User: A phenylalanine on a strand whose backbone is open to pairing marks this site on an archaeal DUF302 domain-containing protein. The binder is a nanobody.

The target sequence is: MNQSKIFFKETNKSTDEIVKRIKELAKEFGFIVRYNTNMVEEYKTHNVDVRPDMKYRTIMLCIPQKAYNSVISNSKRASLIMPKQISIYKDKDTKKTIISHLMIGSDFLKEVLPDDEMVQKSIPASCKKVVELIKLI

The starting nanobody is: EVQLVESGGGLVQPGGSLRLSCAASGYTVSDWRNGWYRQAPGKGREFVAAIISDGDTSYADSVKGRFTISRDNSKNTVYLQMNSLRAEDTAVYYCAAREEGYYSSPYWGQGTQVTVSS

Predicted starting complex, target first:
């Protein structure tokens, strides 16, 4: 995939059901769940007056040994999005839950790390794997 | 080229019904996300209804139970059946479409006027 895009899927499942399902699927895909954040609670903790019906979760998926090896081989990769984030957000208008993922394409990676041909292929492949996981929810 | 052409608007009394049609070309309606939006004078465009590839539907709270979105894949057409119409349903209704799975700007029709007045 050359171009960066935001993949999304709509569902009637609740944000809690989706978080549970992602945790199950992550094991099958070889990911661990690094961060599982309720963004509504984070906002409230910082005194943001959150809309009563807001549902917003983020989950980061990681393969820790791969992430470590990648940064050690080229430290410039440390600024990339190495843990893969999934966003789970209830749409105000449709009331559907949206599951989304930013897919980083090779064109962006060629721009920021032109000499790292390996990362230009591996990050887009990782993003595709996350999208495959989301499609099974 | 993707094109959307709305029809079926008009003047109707409160409590009446209308069926809007959106004839689509340049894509297959069953493969995309199709929806209806409306804009009353002096207001922003608001979501009315949507139907996605698997046939699942969604509705704004203000129209739920009164409006039904549907499609006829053989005619490549999307419909909005509007029942129990109220004065506040008066608006220009727009058909909208975009590919599923990735965010992009939707394609829009030119709109059809619906006026609910006694």
């Amino acid at each position: 995939m050359n171009q960066s895009k935001i993949f999304f899927k709509e569902t009637n499942k609740s944000t809690d059901e989706i978080v549970k399902r992602i945790k199950e699927l992550a094991k099958e895909f070889g990911f661990i769940v690094r961060y599982n954040t309720n963004m509504v609670e984070e906002y409230k903790t910082h005194n943001v007056d959150v809309r009563p019906d807001m549902k917003y979760r983020t989950i980061m998926l990681c393969i820790p040994q791969k992430a470590y090896n990648s940064v050690i081989s080229n430290s410039k990769r440390a600024s990339l999005i190495m843990p893969k984030q999934i966003s789970i957000y209830k749409d105000k208008d449709t009331k559907k839950t949206i599951i989304s993922h930013l897919m980083i394409g090779s064109d962006f990676l060629k721009e920021v790390l032109p000499d790292d041909e390996m990362v230009q292929k591996s990050i887009p492949a990782s993003c595709k794997k996350v999208v495959e996981l989301i499609k099974l929810i | 080229e993707v094109q959307l052409v709305e029809s079926g608007g008009g003047l109707v009394q409160p409590g009446g019904s209308l069926r809007l049609s959106c004839a689509a070309s340049g894509y297959t309606v069953s493969d995309w996300r199709n929806g209806w939006y409306r804009q009353a004078p002096g207001k922003g465009r608001e979501f009315v209804a949507a139907i996605i590839s698997d046939g699942d539907t969604s509705y704004a709270d203000s129209v739920k139970g009164r409006f039904t979105i549907s499609r006829d894949n053989s005619k490549n057409t999307v419909y909005l059946q509007m029942n129990s119409l109220r004065a506040e349903d008066t608006a220009v209704y727009y058909c909208a479409a975009r590919e599923e799975g990735y965010y992009s700007s939707p394609y829009w029709g030119q709109g059809t006027q619906v006026t609910v007045s006694s």

How do they meet?

Model: Every structure and binding outcome here is computed rather than measured. In the nanobody's CDR3 loop, Gly101 and Tyr103 form backbone hydrogen bonds with that phenylalanine, target Phe8, and with target Ile6. Binder Arg33 and Asp56 form salt bridges with target Glu10 and Lys96, respectively. Each mutant is built on and compared with the best design so far, called the template.

User: If we make D56R in CDR2, do we lose affinity?

Model: Yes, predicted affinity falls sharply. Asp56 pairs with target Lys96, whereas the mutant has no reliable docking. Placing a positive charge beside that lysine probably turns attraction into repulsion.

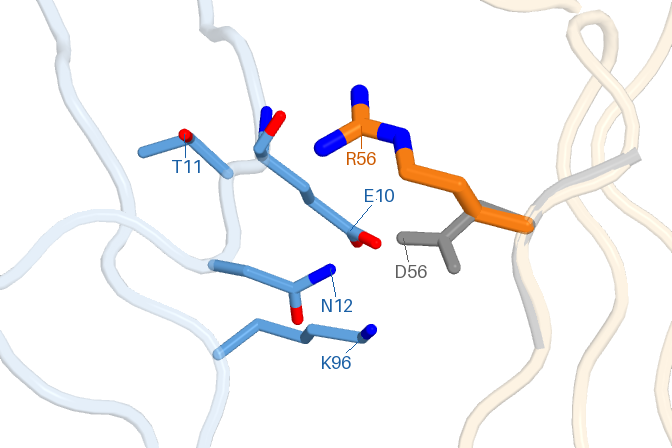
D56R is overlaid on the template's pose, with the old side chain gray, the new one orange, and target Glu10, Thr11, Asn12 and Lys96 blue. These views use one predicted model apiece and draw its polar contacts as dashes; some don't hold up in repeat predictions, and the text doesn't count them.

User: Is I52Y in CDR2 likely to harm binding?

Model: No, it is predicted to help greatly. Isoleucine only grazes target Glu10, while tyrosine lies against both Glu10 and Lys96. The longer, flat side chain plausibly covers the carbon stems of these charged residues. This mutant becomes the template.

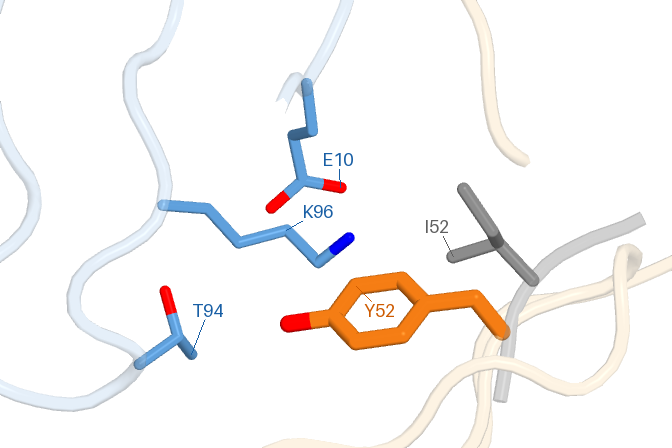
I52Y is shown with target Glu10, Thr94 and Lys96.

User: Does the Y52S mutant outperform the template?

Model: No, it is predicted to underperform badly. With serine replacing the ring that rests on target Glu10 and Lys96, no convincing complex emerges. Serine, like isoleucine, probably lacks the reach.

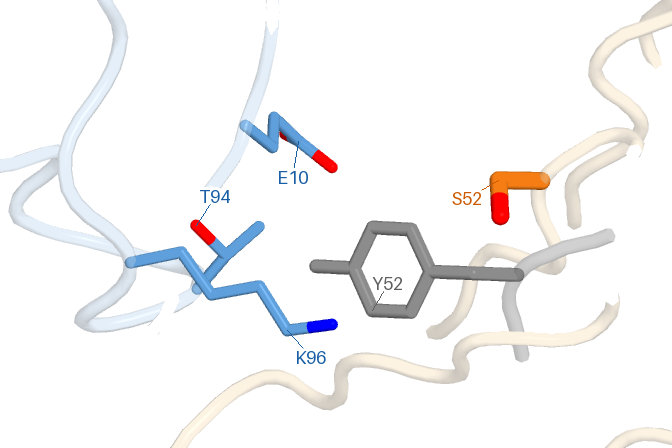
Y52S is shown with target Glu10, Thr94 and Lys96.

User: Up, down, or flat: how does Y102W in CDR3 affect binding?

Model: Up, in the prediction. Tyrosine touches target Lys5, Phe7 and Met103, and tryptophan adds Ile6 and Val131, suggesting that its larger ring covers this mostly hydrophobic patch better. Target Glu10 also gains a hydrogen bond from binder Tyr52 and a salt bridge from binder Arg98. The template now carries I52Y and Y102W.

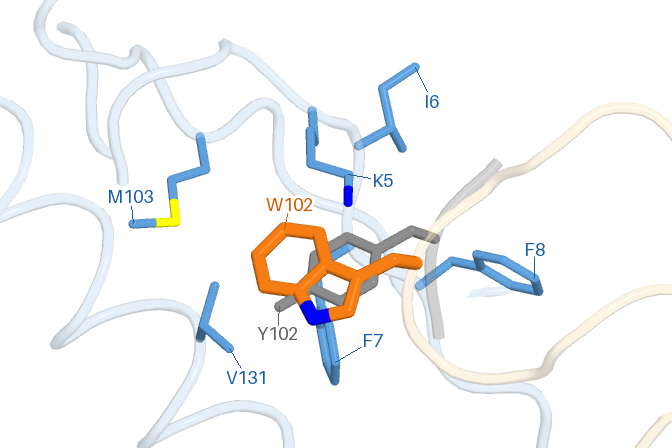
Y102W is shown with target Lys5, Ile6, Phe7, Phe8, Met103 and Val131.

User: Would Y103W, next along the loop, be expected to raise or lower binding?

Model: Lower it, most likely. Tryptophan keeps the backbone bond to target Ile6 and the contact with Phe8, and adds packing against target Ile6 and Ile98. However, binder Tyr52 loses its hydrogen bond to target Glu10, so the extra bulk may shift the fit elsewhere.

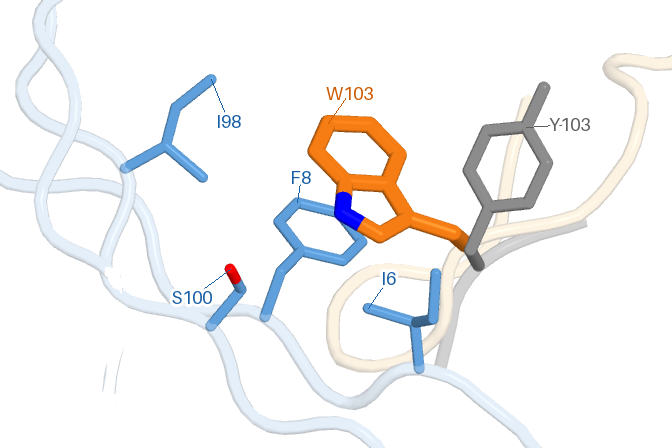
Y103W is shown with target Ile6, Phe8, Ile98 and Ser100.

User: If we combine Y59G in CDR2 with R98Y and G101V in CDR3, do we lose affinity?

Model: Yes, predicted affinity drops steeply, and the placement becomes uncertain. In the template, Tyr59 brushes target Asp93, Arg98 engages target Phe8 and Glu10, and Gly101 bonds to the target backbone. Losing the salt bridge or crowding the strand could hurt, but no single mutation can be blamed.

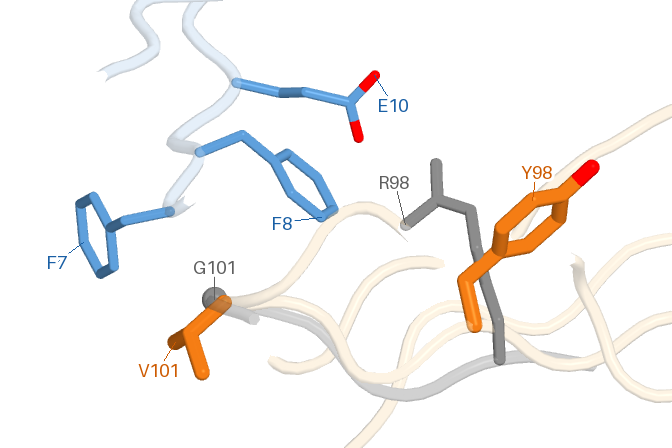
G101V and R98Y are shown with target Phe7, Phe8 and Glu10.

User: Is Y103K likely to be harmful?

Model: Yes, it is predicted to be very harmful. Lysine retains the backbone bond to target Ile6 and the packing against Phe8, and also leans on Ile6. These contacts do not explain the loss, though a flexible, charged chain may substitute poorly for a ring on a hydrophobic surface.

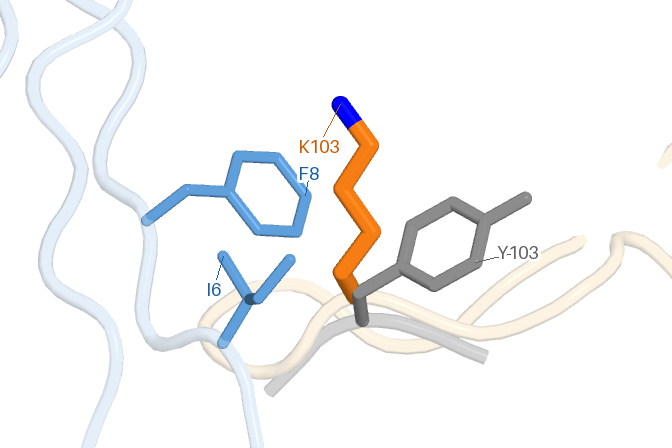
Y103K is shown with target Ile6 and Phe8.

User: Does a mutant with R33Y in CDR1, plus D56P and Y59R, outperform the template?

Model: No, its computed binding is far worse, with no dependable pose. Template Arg33 and Tyr59 only skim the target, but Asp56 hydrogen-bonds to target Asn12 and pairs with Lys96. Proline can do neither, making it a reasonable suspect, although its effect is not isolated.

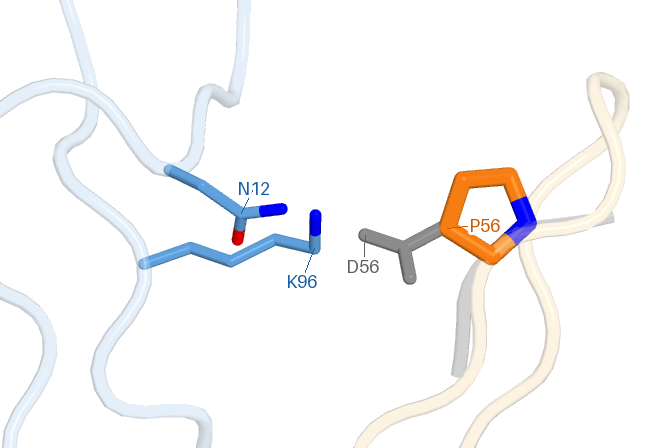
D56P is overlaid on the template's pose beside target Asn12 and Lys96.

User: Up, down, or flat: what does Y103F do to binding?

Model: Far down, by prediction. Phenylalanine preserves tyrosine's contacts with target Ile6 and Phe8 and adds packing against Ile6, while binder Tyr52 loses its hydrogen bond to target Glu10. Only a hydroxyl is removed, so that group seems to matter, although no partner for it is evident.

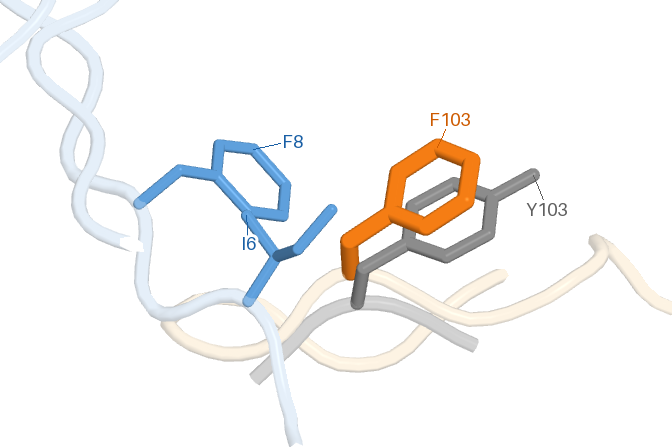
Y103F is shown with target Ile6 and Phe8.

User: Would S58H in CDR2 be expected to raise or lower binding?

Model: Lower it greatly, the prediction says. Ser58 sits against target Thr94 and hydrogen-bonds to its backbone, whereas the histidine mutant cannot be placed reliably. The ring may be too large for such a close approach.

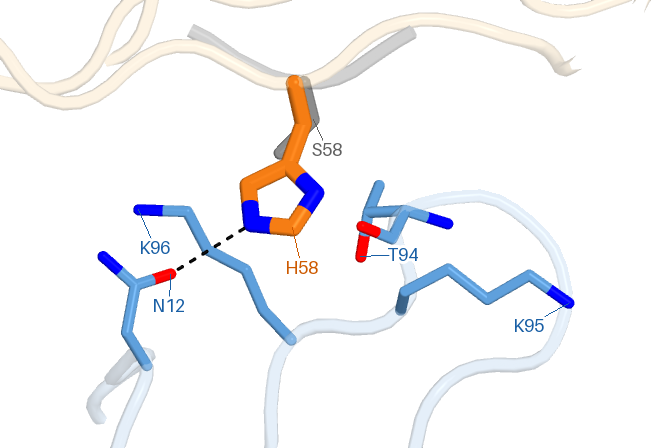
S58H is shown with target Asn12, Thr94, Lys95 and Lys96.

User: If we make Y52S, W102Y and S105A together, do we lose affinity?

Model: Yes, modelled affinity falls a long way, and no clear docking remains. The mutations remove the ring on target Glu10 and Lys96 and shrink the one beside target Phe7, while Ser105 in CDR3 has no steady contact to lose. Serine at 52 and tyrosine at 102 each fare worse separately, so this says little about S105A.

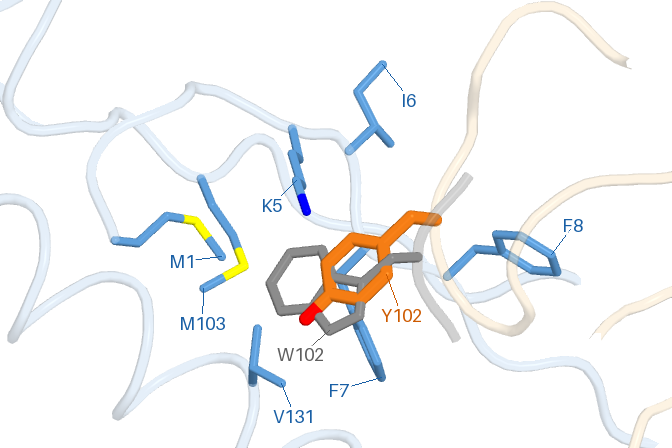
W102Y is shown with target residues including Lys5, Phe7, Met103 and Val131.

User: Is S58L likely to harm binding?

Model: Yes, severe harm is predicted, with no trustworthy pose. Leucine has no hydroxyl to offer the backbone of target Thr94. Together with the histidine result, this suggests that the position needs a small hydrogen-bonding side chain.

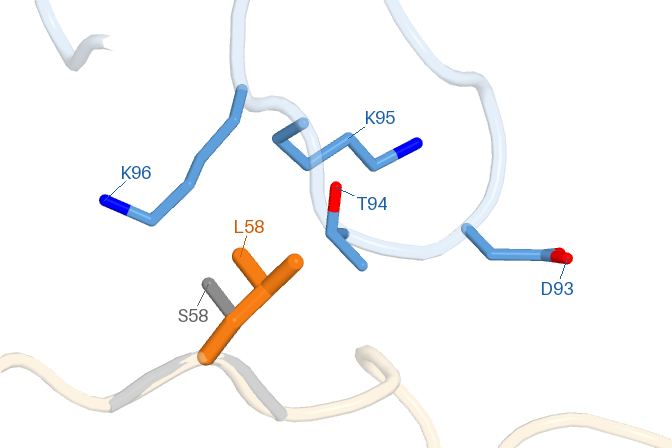
S58L is overlaid on the template's pose beside target Asp93, Thr94, Lys95 and Lys96.

User: Does Y103I outperform the template?

Model: No, it is predicted to fall far short. Isoleucine keeps the backbone bond and the contact with target Phe8, and adds packing against Ile6, so the contacts again leave the loss unexplained. Tryptophan is the least damaging replacement, hinting that an aromatic ring with a polar group suits this position.

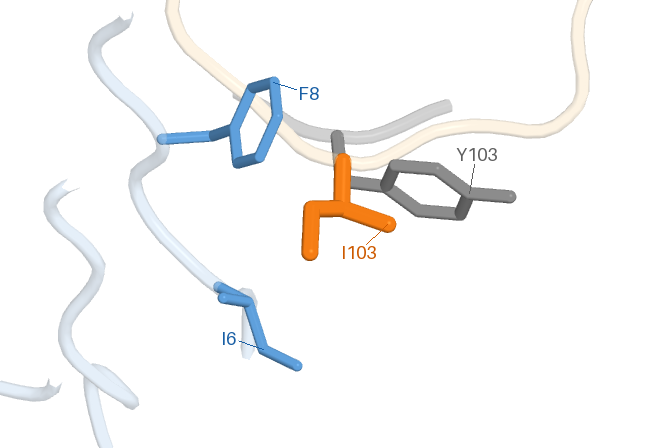
Y103I is shown with target Ile6 and Phe8.

User: Up, down, or flat: how do D56G, Y59F and G101D together affect binding?

Model: Sharply down in the model, which finds no settled arrangement. D56G removes the carboxylate that holds target Asn12 and Lys96, G101D adds a charged side chain where the backbone meets target Phe8, and Y59F alters a marginal contact with target Asp93. Their shares of the loss cannot be separated.

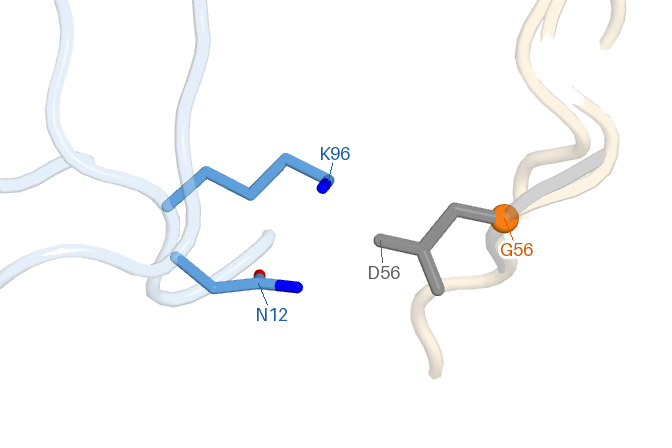
D56G is overlaid on the template's pose beside target Asn12 and Lys96.

User: Would W102F be expected to raise or lower binding?

Model: Lower it, most likely. Phenylalanine still touches target Lys5, Phe7 and Met103 but no longer reaches Ile6 or Val131. Binder Tyr103 picks up packing against target Ile6, while binder Tyr52 loses its hydrogen bond. As with tyrosine here, a single ring appears to cover too little surface.

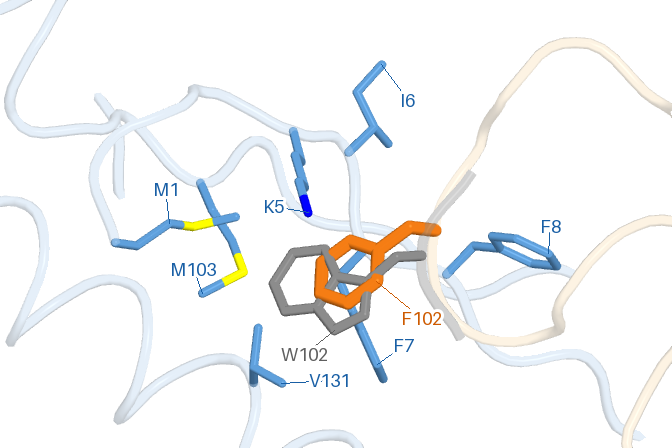
W102F is shown with target residues including Lys5, Ile6, Phe7, Met103 and Val131.

User: If we make G101A, do we lose affinity?

Model: Yes, predicted affinity falls heavily. The backbone bond to target Phe8 survives, alanine gains contact with target Phe7, and binder Tyr103 gains packing against target Ile6. Nothing in those contacts accounts for the drop, but even a methyl group may strain a tightly fitted backbone.

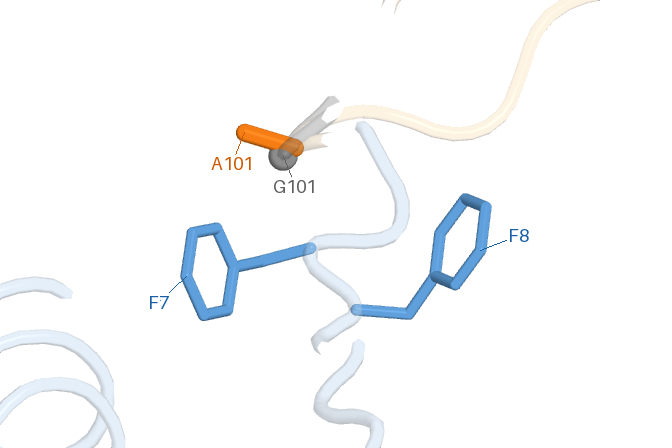
G101A is shown with target Phe7 and Phe8.

User: Is G101P likely to be harmful?

Model: Yes, a large loss is predicted. Glycine pairs with the backbone of target Phe8, whereas the proline mutant has no credible pose. Proline lacks an amide hydrogen and restricts the backbone, and either feature could disrupt strand pairing.

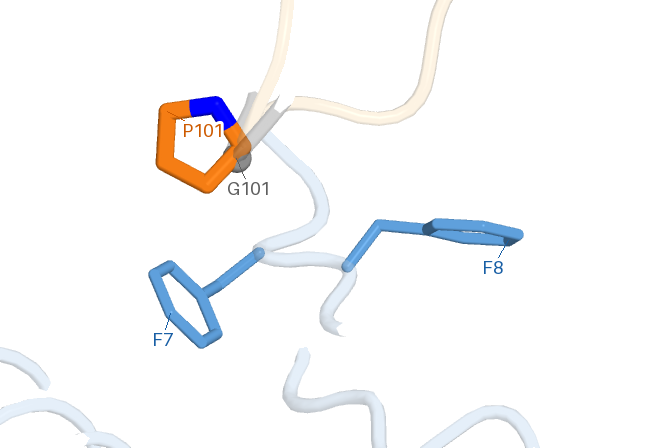
G101P is shown with target Phe7 and Phe8.

User: Does a mutant with R33T, Y59V and the CDR3 mutation S104E outperform the template?

Model: Yes, it is predicted to outperform, and it becomes the template. Ser104 has no steady partner, but Glu104 forms a salt bridge with target Lys5. Thr33 still grazes target Glu10 but not Thr94, Val59 gives up a faint contact with target Asp93, and binder Tyr52 loses its hydrogen bond, which is evidently dispensable. The new salt bridge is a plausible cause of the gain, but no mutant isolates it.

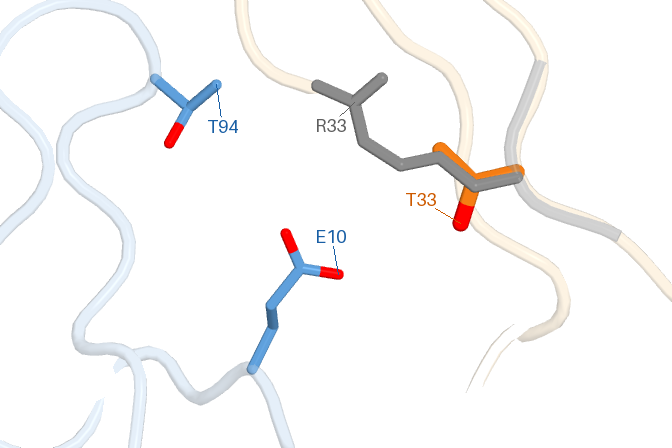
R33T is shown with target Glu10 and Thr94.

User: Which design is best overall?

Model: The one carrying R33T, I52Y, Y59V, Y102W and S104E. Its predicted binding is far better than the starting nanobody's, and its interface is modelled with confidence.

Its sequence is: EVQLVESGGGLVQPGGSLRLSCAASGYTVSDWTNGWYRQAPGKGREFVAAIYSDGDTSVADSVKGRFTISRDNSKNTVYLQMNSLRAEDTAVYYCAAREEGWYESPYWGQGTQVTVSS

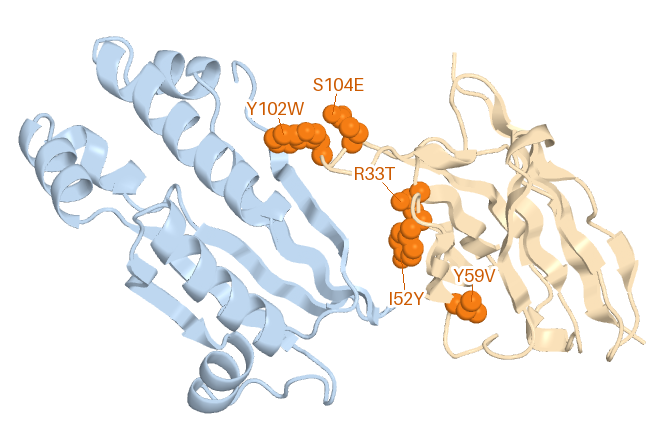
The final complex is shown with the target pale blue, the binder pale orange, and side chains that differ from the start as orange spheres.

User: What does this target want from a binder?

Model: The predictions favor a CDR3 that pairs its backbone with target Ile6 and Phe8, using glycine at binder position 101 and tyrosine at 103. Between them, they favor a broad tryptophan over target Lys5, Ile6, Phe7 and Met103. In CDR2, they favor tyrosine at 52 across target Glu10 and Lys96, and a small serine at 58 against target Thr94, which framework Phe47 also touches.

Complementary charges surround this core. Binder Asp56 meets target Lys96, binder Asp61 meets target Lys95, binder Glu104 meets target Lys5, and binder Arg98 meets target Glu10, though only Asp56 is tested alone.

The predictions disfavor a positive charge at 56, bulk at 58, smaller side chains at 52 or 102, and every tested replacement of Gly101 or Tyr103, even those that touch more of the target.